The target is the SpoIIAA-like protein from Thalassovita mediterranea.

Target sequence: MLTVTKPQENRIDITLSGKIDATTMRQGLDDLLSLSEGITNGVMMYRIPDFAMPSFAAIGVEMTRLPALFGLLTKFDRCAVLTDAAWLKSAAEMKGSLFGGIDIKAFDLDQNEEAEAWLKA

Starting minibinder sequence: HEEEEEGETEEERRRRKRRRKLRAILNANKENIKIAKALYELVSEYLENGEISEEEAEEALANLVIAIAQAEEAYDETEEELEEELAQ

A model of the two together, with the target as the first chain:
Amino acid sequence: MLTVTKPQENRIDITLSGKIDATTMRQGLDDLLSLSEGITNGVMMYRIPDFAMPSFAAIGVEMTRLPALFGLLTKFDRCAVLTDAAWLKSAAEMKGSLFGGIDIKAFDLDQNEEAEAWLKA
Amino acid sequence: HEEEEEGETEEERRRRKRRRKLRAILNANKENIKIAKALYELVSEYLENGEISEEEAEEALANLVIAIAQAEEAYDETEEELEEELAQ
């Protein structure tokens, strides 16, 4: 399951759970790009309750969207990643440190209040 | 005189942050070209070995070719954008 919502003017919420196919990836990424139009200084909450590797076809779809998705770096200042997987937390924070264009911070799945506070800081 | 000029310091900070974001986008597209090429080889191997269906492989490989072209174009566009930002 991949869902993308815009609960507030400058806020995008993403939930990625389980294995996703090419159709789901295409719809989710296109929704993300569409909902992000006009956002400046936005924040993102990215929940990953159950990670599974996407299919090769879904990875191919994702790769075609990556240039546009990297363009989102100019629209967002902070991204909170909520997951209980230690390796995902490390990867998310390492990626944020390497790019320096957006602040990325990892939280446990039950740390909603902490993530919300950090996004608003 | 000013430790942190409200308008000017803020404007300079915004420009530095934008340049950092543009450089990050440049590097991301450069790495994506490498990753897309490696994935193309991996999917090709899986298809040859019968580990994935011909239908899934065809879709993935076609999208990877598109992704490489798009990443190369995005790299060039971002490079131009960064040059303009640095010229200000």

Every structure here, and every gain, loss or lack of change, comes from computation rather than measurement.

What happens with asparagine in place of Leu42, in the binder's first helix?

Prediction: The mutation is predicted to destabilize the complex. Leucine rests against the target's Phe56, whereas asparagine keeps no steady contact, probably because a polar amide is a poor partner for that ring. Farther away, the binder's Lys17 and Lys21 also lose contacts. The starting sequence remains the working design.

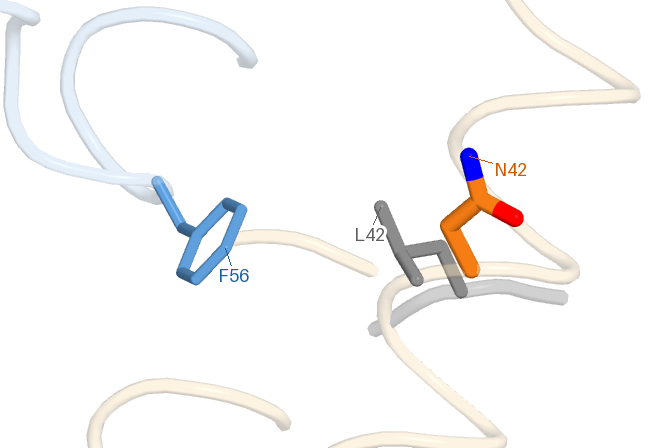
Asparagine (orange) in place of Leu42 (gray), with the target's Phe56 (blue). Only one of the repeated predictions is pictured each time, with dashes for its possible hydrogen bonds; the discussion ignores those that don't recur across predictions.

How does proline in place of Glu59, in the binder's second helix, fare?

Prediction: Predicted binding is reduced. The glutamate forms a salt bridge with the target's Arg26 and lies against its Ala57; proline does neither. Binder residues Leu42 and Glu56 also lose their hold on the target's Phe56. Both the missing charge and proline's tendency to distort helices may contribute.

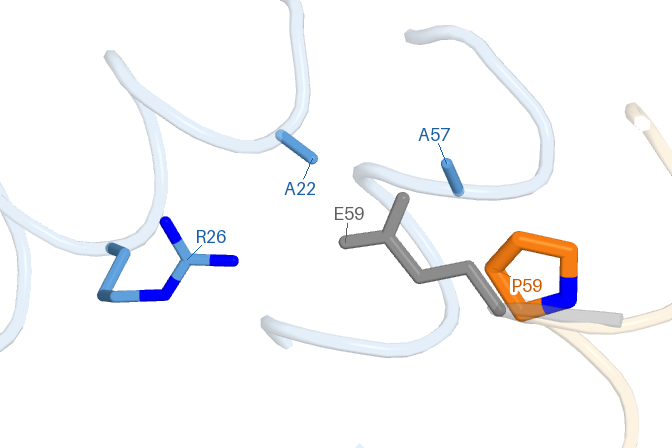
Proline in place of Glu59, with the target's Ala22, Arg26 and Ala57.

What is the effect of tyrosine in place of Asn32, in the first helix?

Prediction: A large predicted loss. Asparagine sits against the target's Leu66 and Phe70, while the tyrosine design cannot be placed reliably on the target. Those hydrophobic neighbors might seem to suit a ring, but there may be too little room for one.

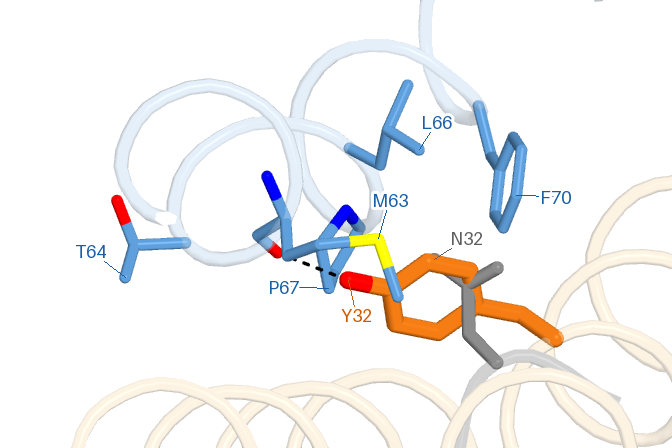
Tyrosine in place of Asn32, with the target's Met63, Thr64, Leu66, Pro67 and Phe70.

And arginine in place of Asn29, one turn earlier?

Prediction: The predicted effect is strongly negative. Asn29 leans on the target's Phe70, and with arginine the binder's position becomes uncertain. A long side chain may be hard to accommodate so close to the ring.

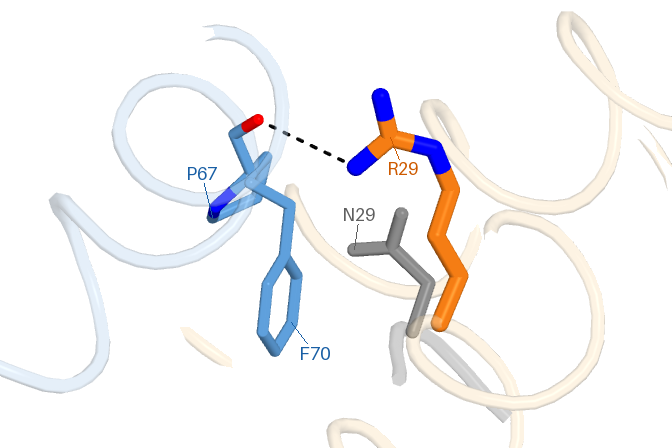
Arginine in place of Asn29, with the target's Pro67 and Phe70.

What follows from phenylalanine in place of Asn29, isoleucine in place of Asn32 and histidine in place of Asn63?

Prediction: This design is far inferior by the score and has no dependable binding geometry. Originally, the first two asparagines meet the target's Phe70, and Asn63, in the second helix, meets its Gly60 and Thr64. All three replacements are bulkier, which suggests crowding, though none can be blamed individually.

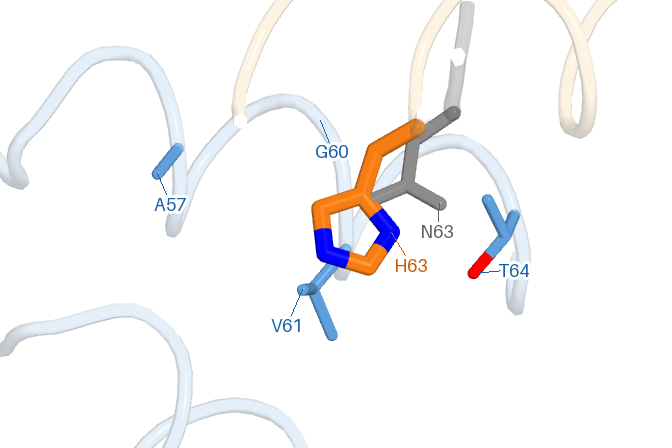
Histidine in place of Asn63, with the target's Ala57, Gly60, Val61 and Thr64.

How does the binder respond to phenylalanine in place of Leu39 and methionine in place of Ile52?

Prediction: Predicted binding is reduced, and the modelled arrangement is unreliable. Leu39, in the first helix, contacts the target's Met63, while Ile52, in the loop between the helices, contacts its Phe56. Both mutations preserve hydrophobicity, so shape may be the difficulty, at either position or both.

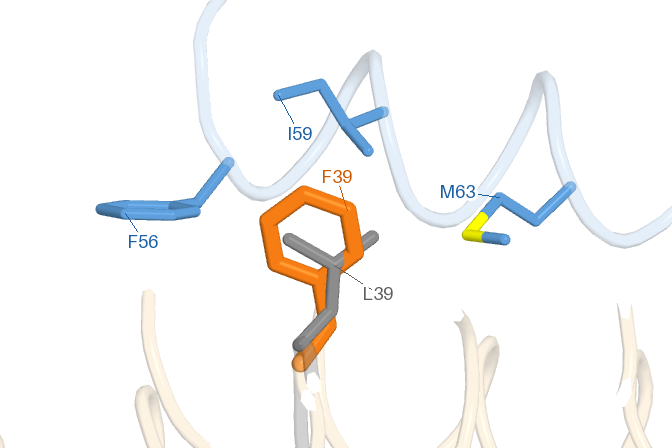
Phenylalanine in place of Leu39, with the target's Phe56, Ile59 and Met63.

What about asparagine in place of Arg18, isoleucine in place of Lys21 and tryptophan in place of Ala36, all in the first helix?

Prediction: Together they are predicted to destabilize the complex severely, leaving no trustworthy placement. Lys21 forms a salt bridge with the target's Asp77 and hydrogen bonds to the backbone of its Leu73 and Phe76, which isoleucine's side chain cannot do. Arg18 and Ala36 only graze the target's Thr74 and Met63, respectively. Lost polar contacts or tryptophan's bulk could be responsible.

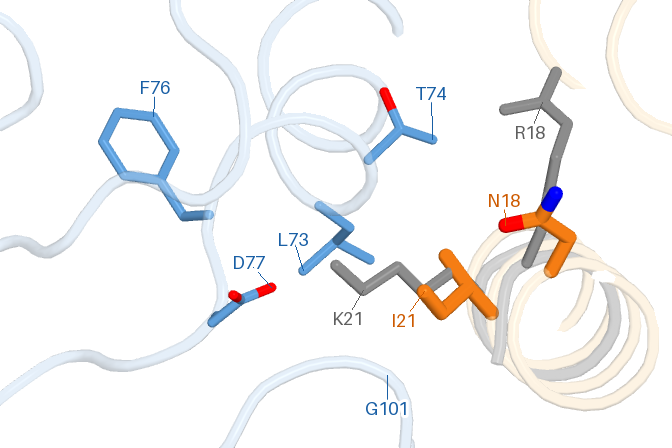
Isoleucine in place of Lys21 and asparagine in place of Arg18, laid onto the earlier design's pose, with the target's Leu73, Thr74, Phe76, Asp77 and Gly101.

What comes of glycine in place of Ala28 and leucine in place of Gln70?

Prediction: A predicted gain, making this the working design. In the second helix, Gln70 only brushes the target's Thr64 and Pro67, whereas leucine settles against Thr64. In the first, glycine gives up most of alanine's contact with the target's Phe70. The binder's Asn32 gains contact with the target's Met63, while its Lys17 and Lys21 lose their salt bridges to the target's Asp77, so these seem dispensable. Leucine's nonpolar contact is a plausible benefit, but the two mutations are not separated.

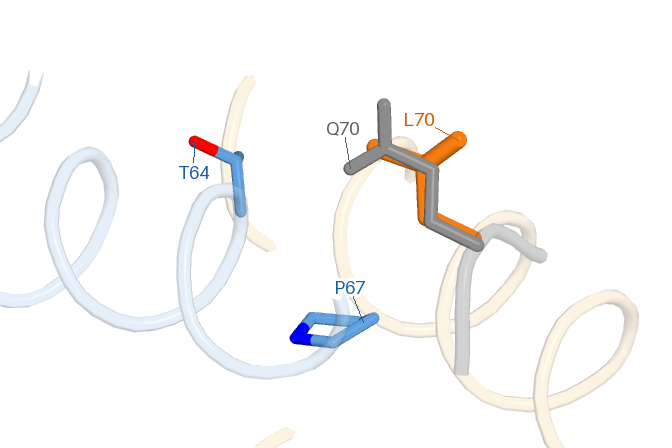
Leucine in place of Gln70, with the target's Thr64 and Pro67.

What does glutamate in place of Leu70 do?

Prediction: The predicted effect is negative. Glutamate merely skims the target's Thr64 and Pro67, much as glutamine did. This single mutation supports the inference that leucine's nonpolar fit against Thr64 is useful, so leucine stays.

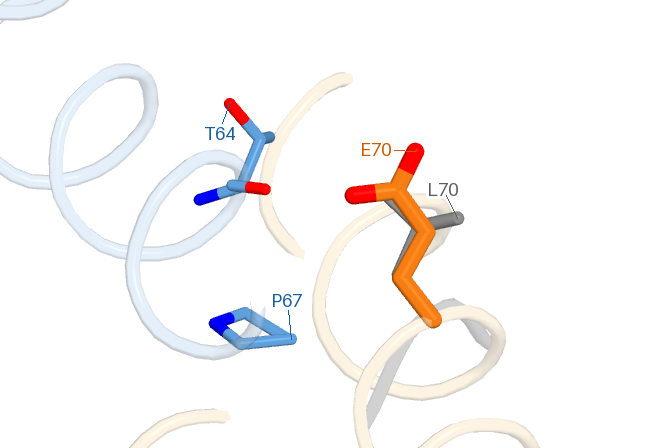
Glutamate in place of Leu70, with the target's Thr64 and Pro67.

How do proline in place of Ala24, tyrosine in place of Ala67 and methionine in place of Ala71 fare together?

Prediction: Predicted binding is sharply reduced, with no credible bound arrangement. In the working design, Ala67 nestles against the target's Met63 and Thr64, while Ala24 and Ala71 lightly touch its Phe99 and Pro67, respectively. Proline may disturb the first helix, and the larger side chains may hold the second away from the target.

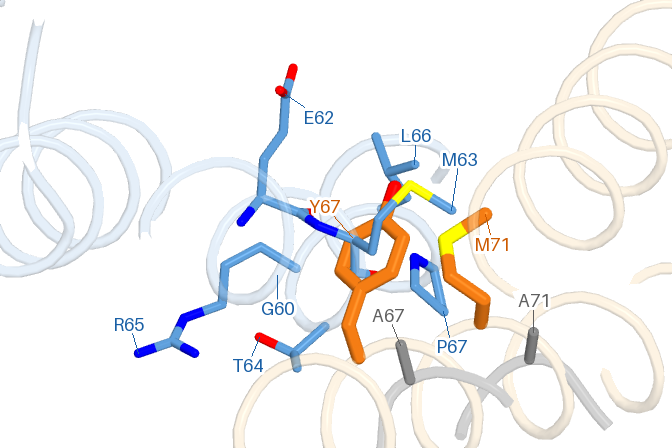
Tyrosine in place of Ala67 and methionine in place of Ala71, laid onto the earlier design's pose, with target residues including Met63, Thr64 and Pro67.

What happens with alanine in place of Leu42, tyrosine in place of Glu59 and leucine in place of Ala60?

Prediction: The predicted loss is large, and where the binder sits is unclear. Leu42 and Ala60 both contact the target's Phe56, and Glu59 pairs with its Arg26. Shrinking one neighbor of the ring, enlarging another and removing the charge could each do harm.

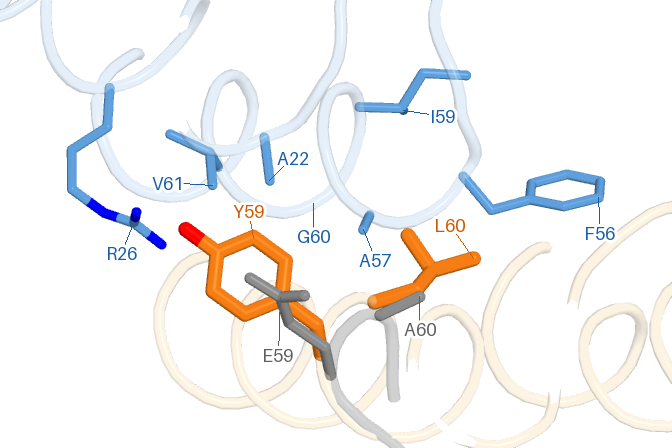
Tyrosine in place of Glu59 and leucine in place of Ala60, laid onto the earlier design's pose, with target residues including Arg26, Phe56 and Ala57.

What is the effect of arginine in place of Lys21?

Prediction: This mutation is predicted to stabilize the complex and joins the working design. By this stage lysine makes only glancing contact with the target's Leu73 and Thr74, while arginine lies against both. The binder's Leu64 also gains contact with the target's Gly60. Both side chains are positive, so arginine's reach and broad, flat tip probably explain the difference.

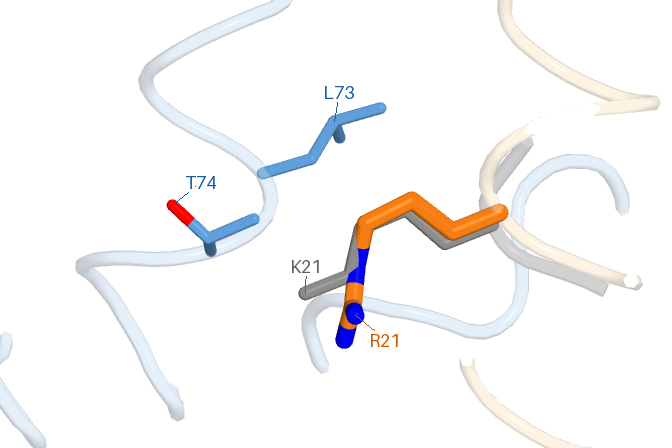
Arginine in place of Lys21, with the target's Leu73 and Thr74.

What about glycine in place of Leu39, phenylalanine in place of Ala71 and leucine in place of Ala74?

Prediction: The design is far inferior by the score, and its placement is in doubt. Glycine removes the side chain that met the target's Met63. Ala74 rests on the target's Pro67 and Ala71 just reaches it, so larger residues there may collide with it. The contributions cannot be told apart.

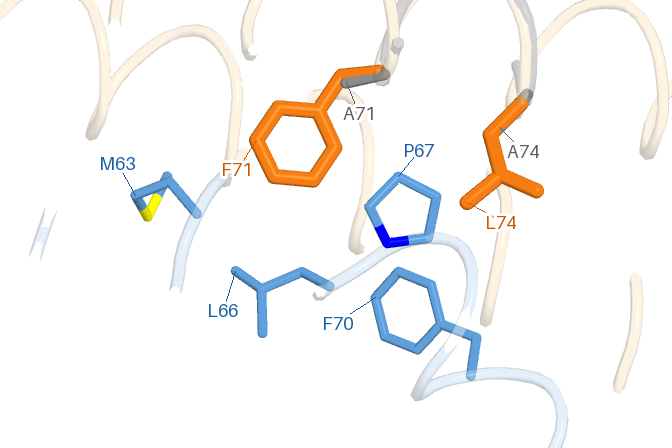
Phenylalanine in place of Ala71 and leucine in place of Ala74, laid onto the earlier design's pose, with the target's Met63, Leu66, Pro67 and Phe70.

What follows from valine in place of Ile25, leucine in place of Ile52 and phenylalanine in place of Asn63?

Prediction: The predicted effect is strongly negative, and no reliable complex emerges. The original residues contact the target's Phe70, Phe56 and Gly60, respectively. The first two mutations are conservative, making a ring crowded against Gly60 the likeliest cause, although it is not tested alone.

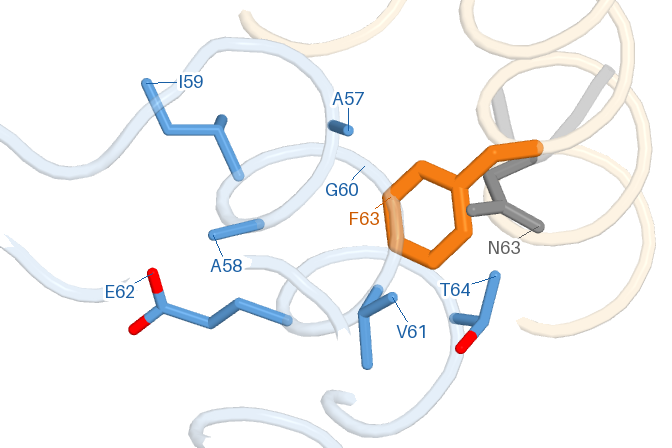
Phenylalanine in place of Asn63, laid onto the earlier design's pose, with target residues including Ala57, Gly60, Val61 and Thr64.

How does the binder respond to alanine in place of Gly28, proline in place of Ser53 and phenylalanine in place of Leu64?

Prediction: Predicted binding is improved, and all three enter the working design. Alanine restores the contact with the target's Phe70. In the second helix, Phe64 keeps leucine's contacts with the target's Gly60 and Met63 and extends to its Ile59. Neither serine nor proline at loop position 53 holds the target steadily. The binder's Ala36 gains contact with the target's Met63, while Asn32 loses that residue and Leu66. Fuller hydrophobic contact may explain the gain, but no mutation earns sole credit.

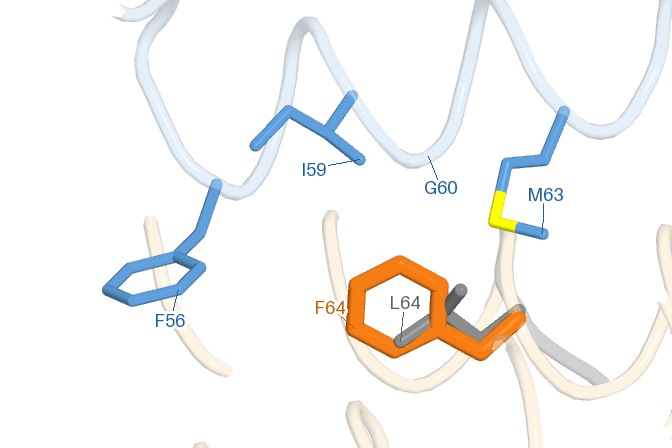
Phenylalanine in place of Leu64, with the target's Phe56, Ile59, Gly60 and Met63.

What does leucine in place of Ile52 do on its own?

Prediction: Predicted binding is essentially unchanged. Both side chains rest against the target's Phe56, so the loop appears to accept either shape. This suggests that the earlier loss involving Leu52 arose from its companion mutations. The working design keeps isoleucine.

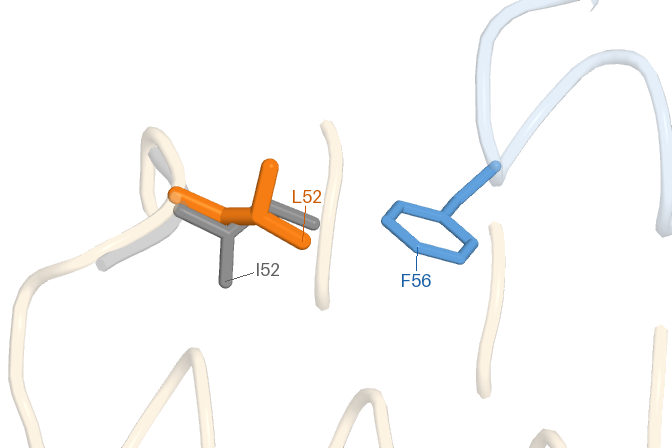
Leucine in place of Ile52, with the target's Phe56.

What comes of valine in place of both Leu70 and Ala71?

Prediction: A predicted loss. Both valines contact the target's Pro67, but position 70 gives up Thr64. The binder's Asn32 regains the target's Leu66, and its Asn63 hydrogen bonds to the backbone of the target's Ala57, yet these additions do not compensate. The missing Thr64 contact may matter, as may valine's weak preference for helices.

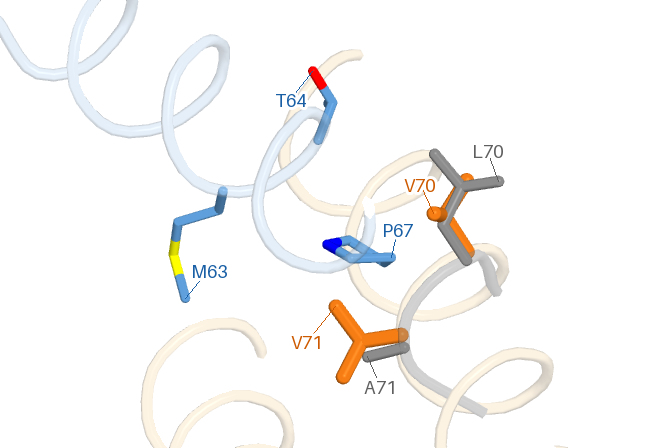
Valine in place of Leu70 and Ala71, with the target's Met63, Thr64 and Pro67.

And glutamate in place of Arg20, in the first helix?

Prediction: The predicted effect is about neutral. Arginine only grazes the target's Ser97, and glutamate makes no lasting contact. Charge seems to matter little at this edge of the interface, and Arg20 stays.

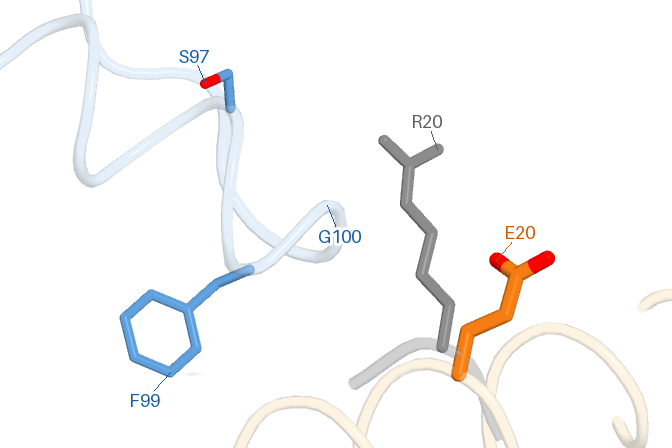
Glutamate in place of Arg20, with the target's Ser97, Phe99 and Gly100.

The best design overall carries Arg21, Pro53, Phe64 and Leu70, with Ala28 restored. It is far superior to the start by the score, and its interface is predicted with confidence.

Final sequence: HEEEEEGETEEERRRRKRRRRLRAILNANKENIKIAKALYELVSEYLENGEIPEEEAEEALANFVIAIALAEEAYDETEEELEEELAQ

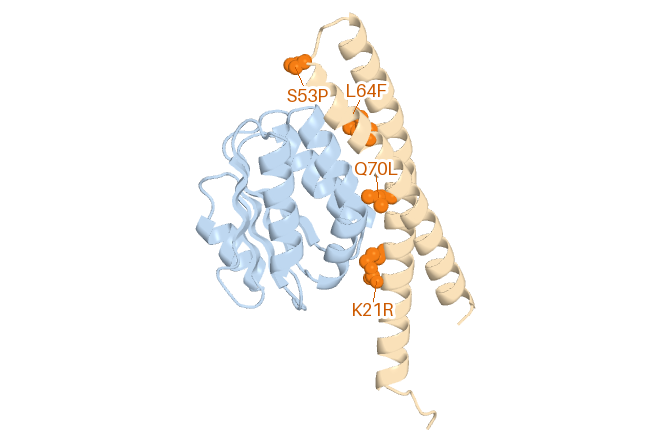
The final complex, with the target in pale blue, the binder in pale orange and side chains that differ from the start as orange spheres.

For this target, the predictions favor a closely fitted, mostly hydrophobic face. The target's Phe56 is best surrounded by nonpolar binder residues: Leu42, Val43, Tyr46, Ala60 and isoleucine or leucine at 52. Its Ile59, Gly60, Met63 and Thr64 accommodate the binder's Phe64 and Leu70, with Ile35, Ala36, Ile66 and Ala67 alongside. Its Phe70 is covered by the binder's Ile25, Ala28 and Asn29. At the ends of the interface, the predictions favor binder Glu59 opposite the target's Arg26, and binder Arg21 against the target's Thr74.

They disfavor asparagine at binder position 42, proline at 59, glutamate at 70, and long or bulky side chains at 29 and 32. Compact residues also look safer at 63, 67, 71 and 74, though that evidence comes only from combined mutations.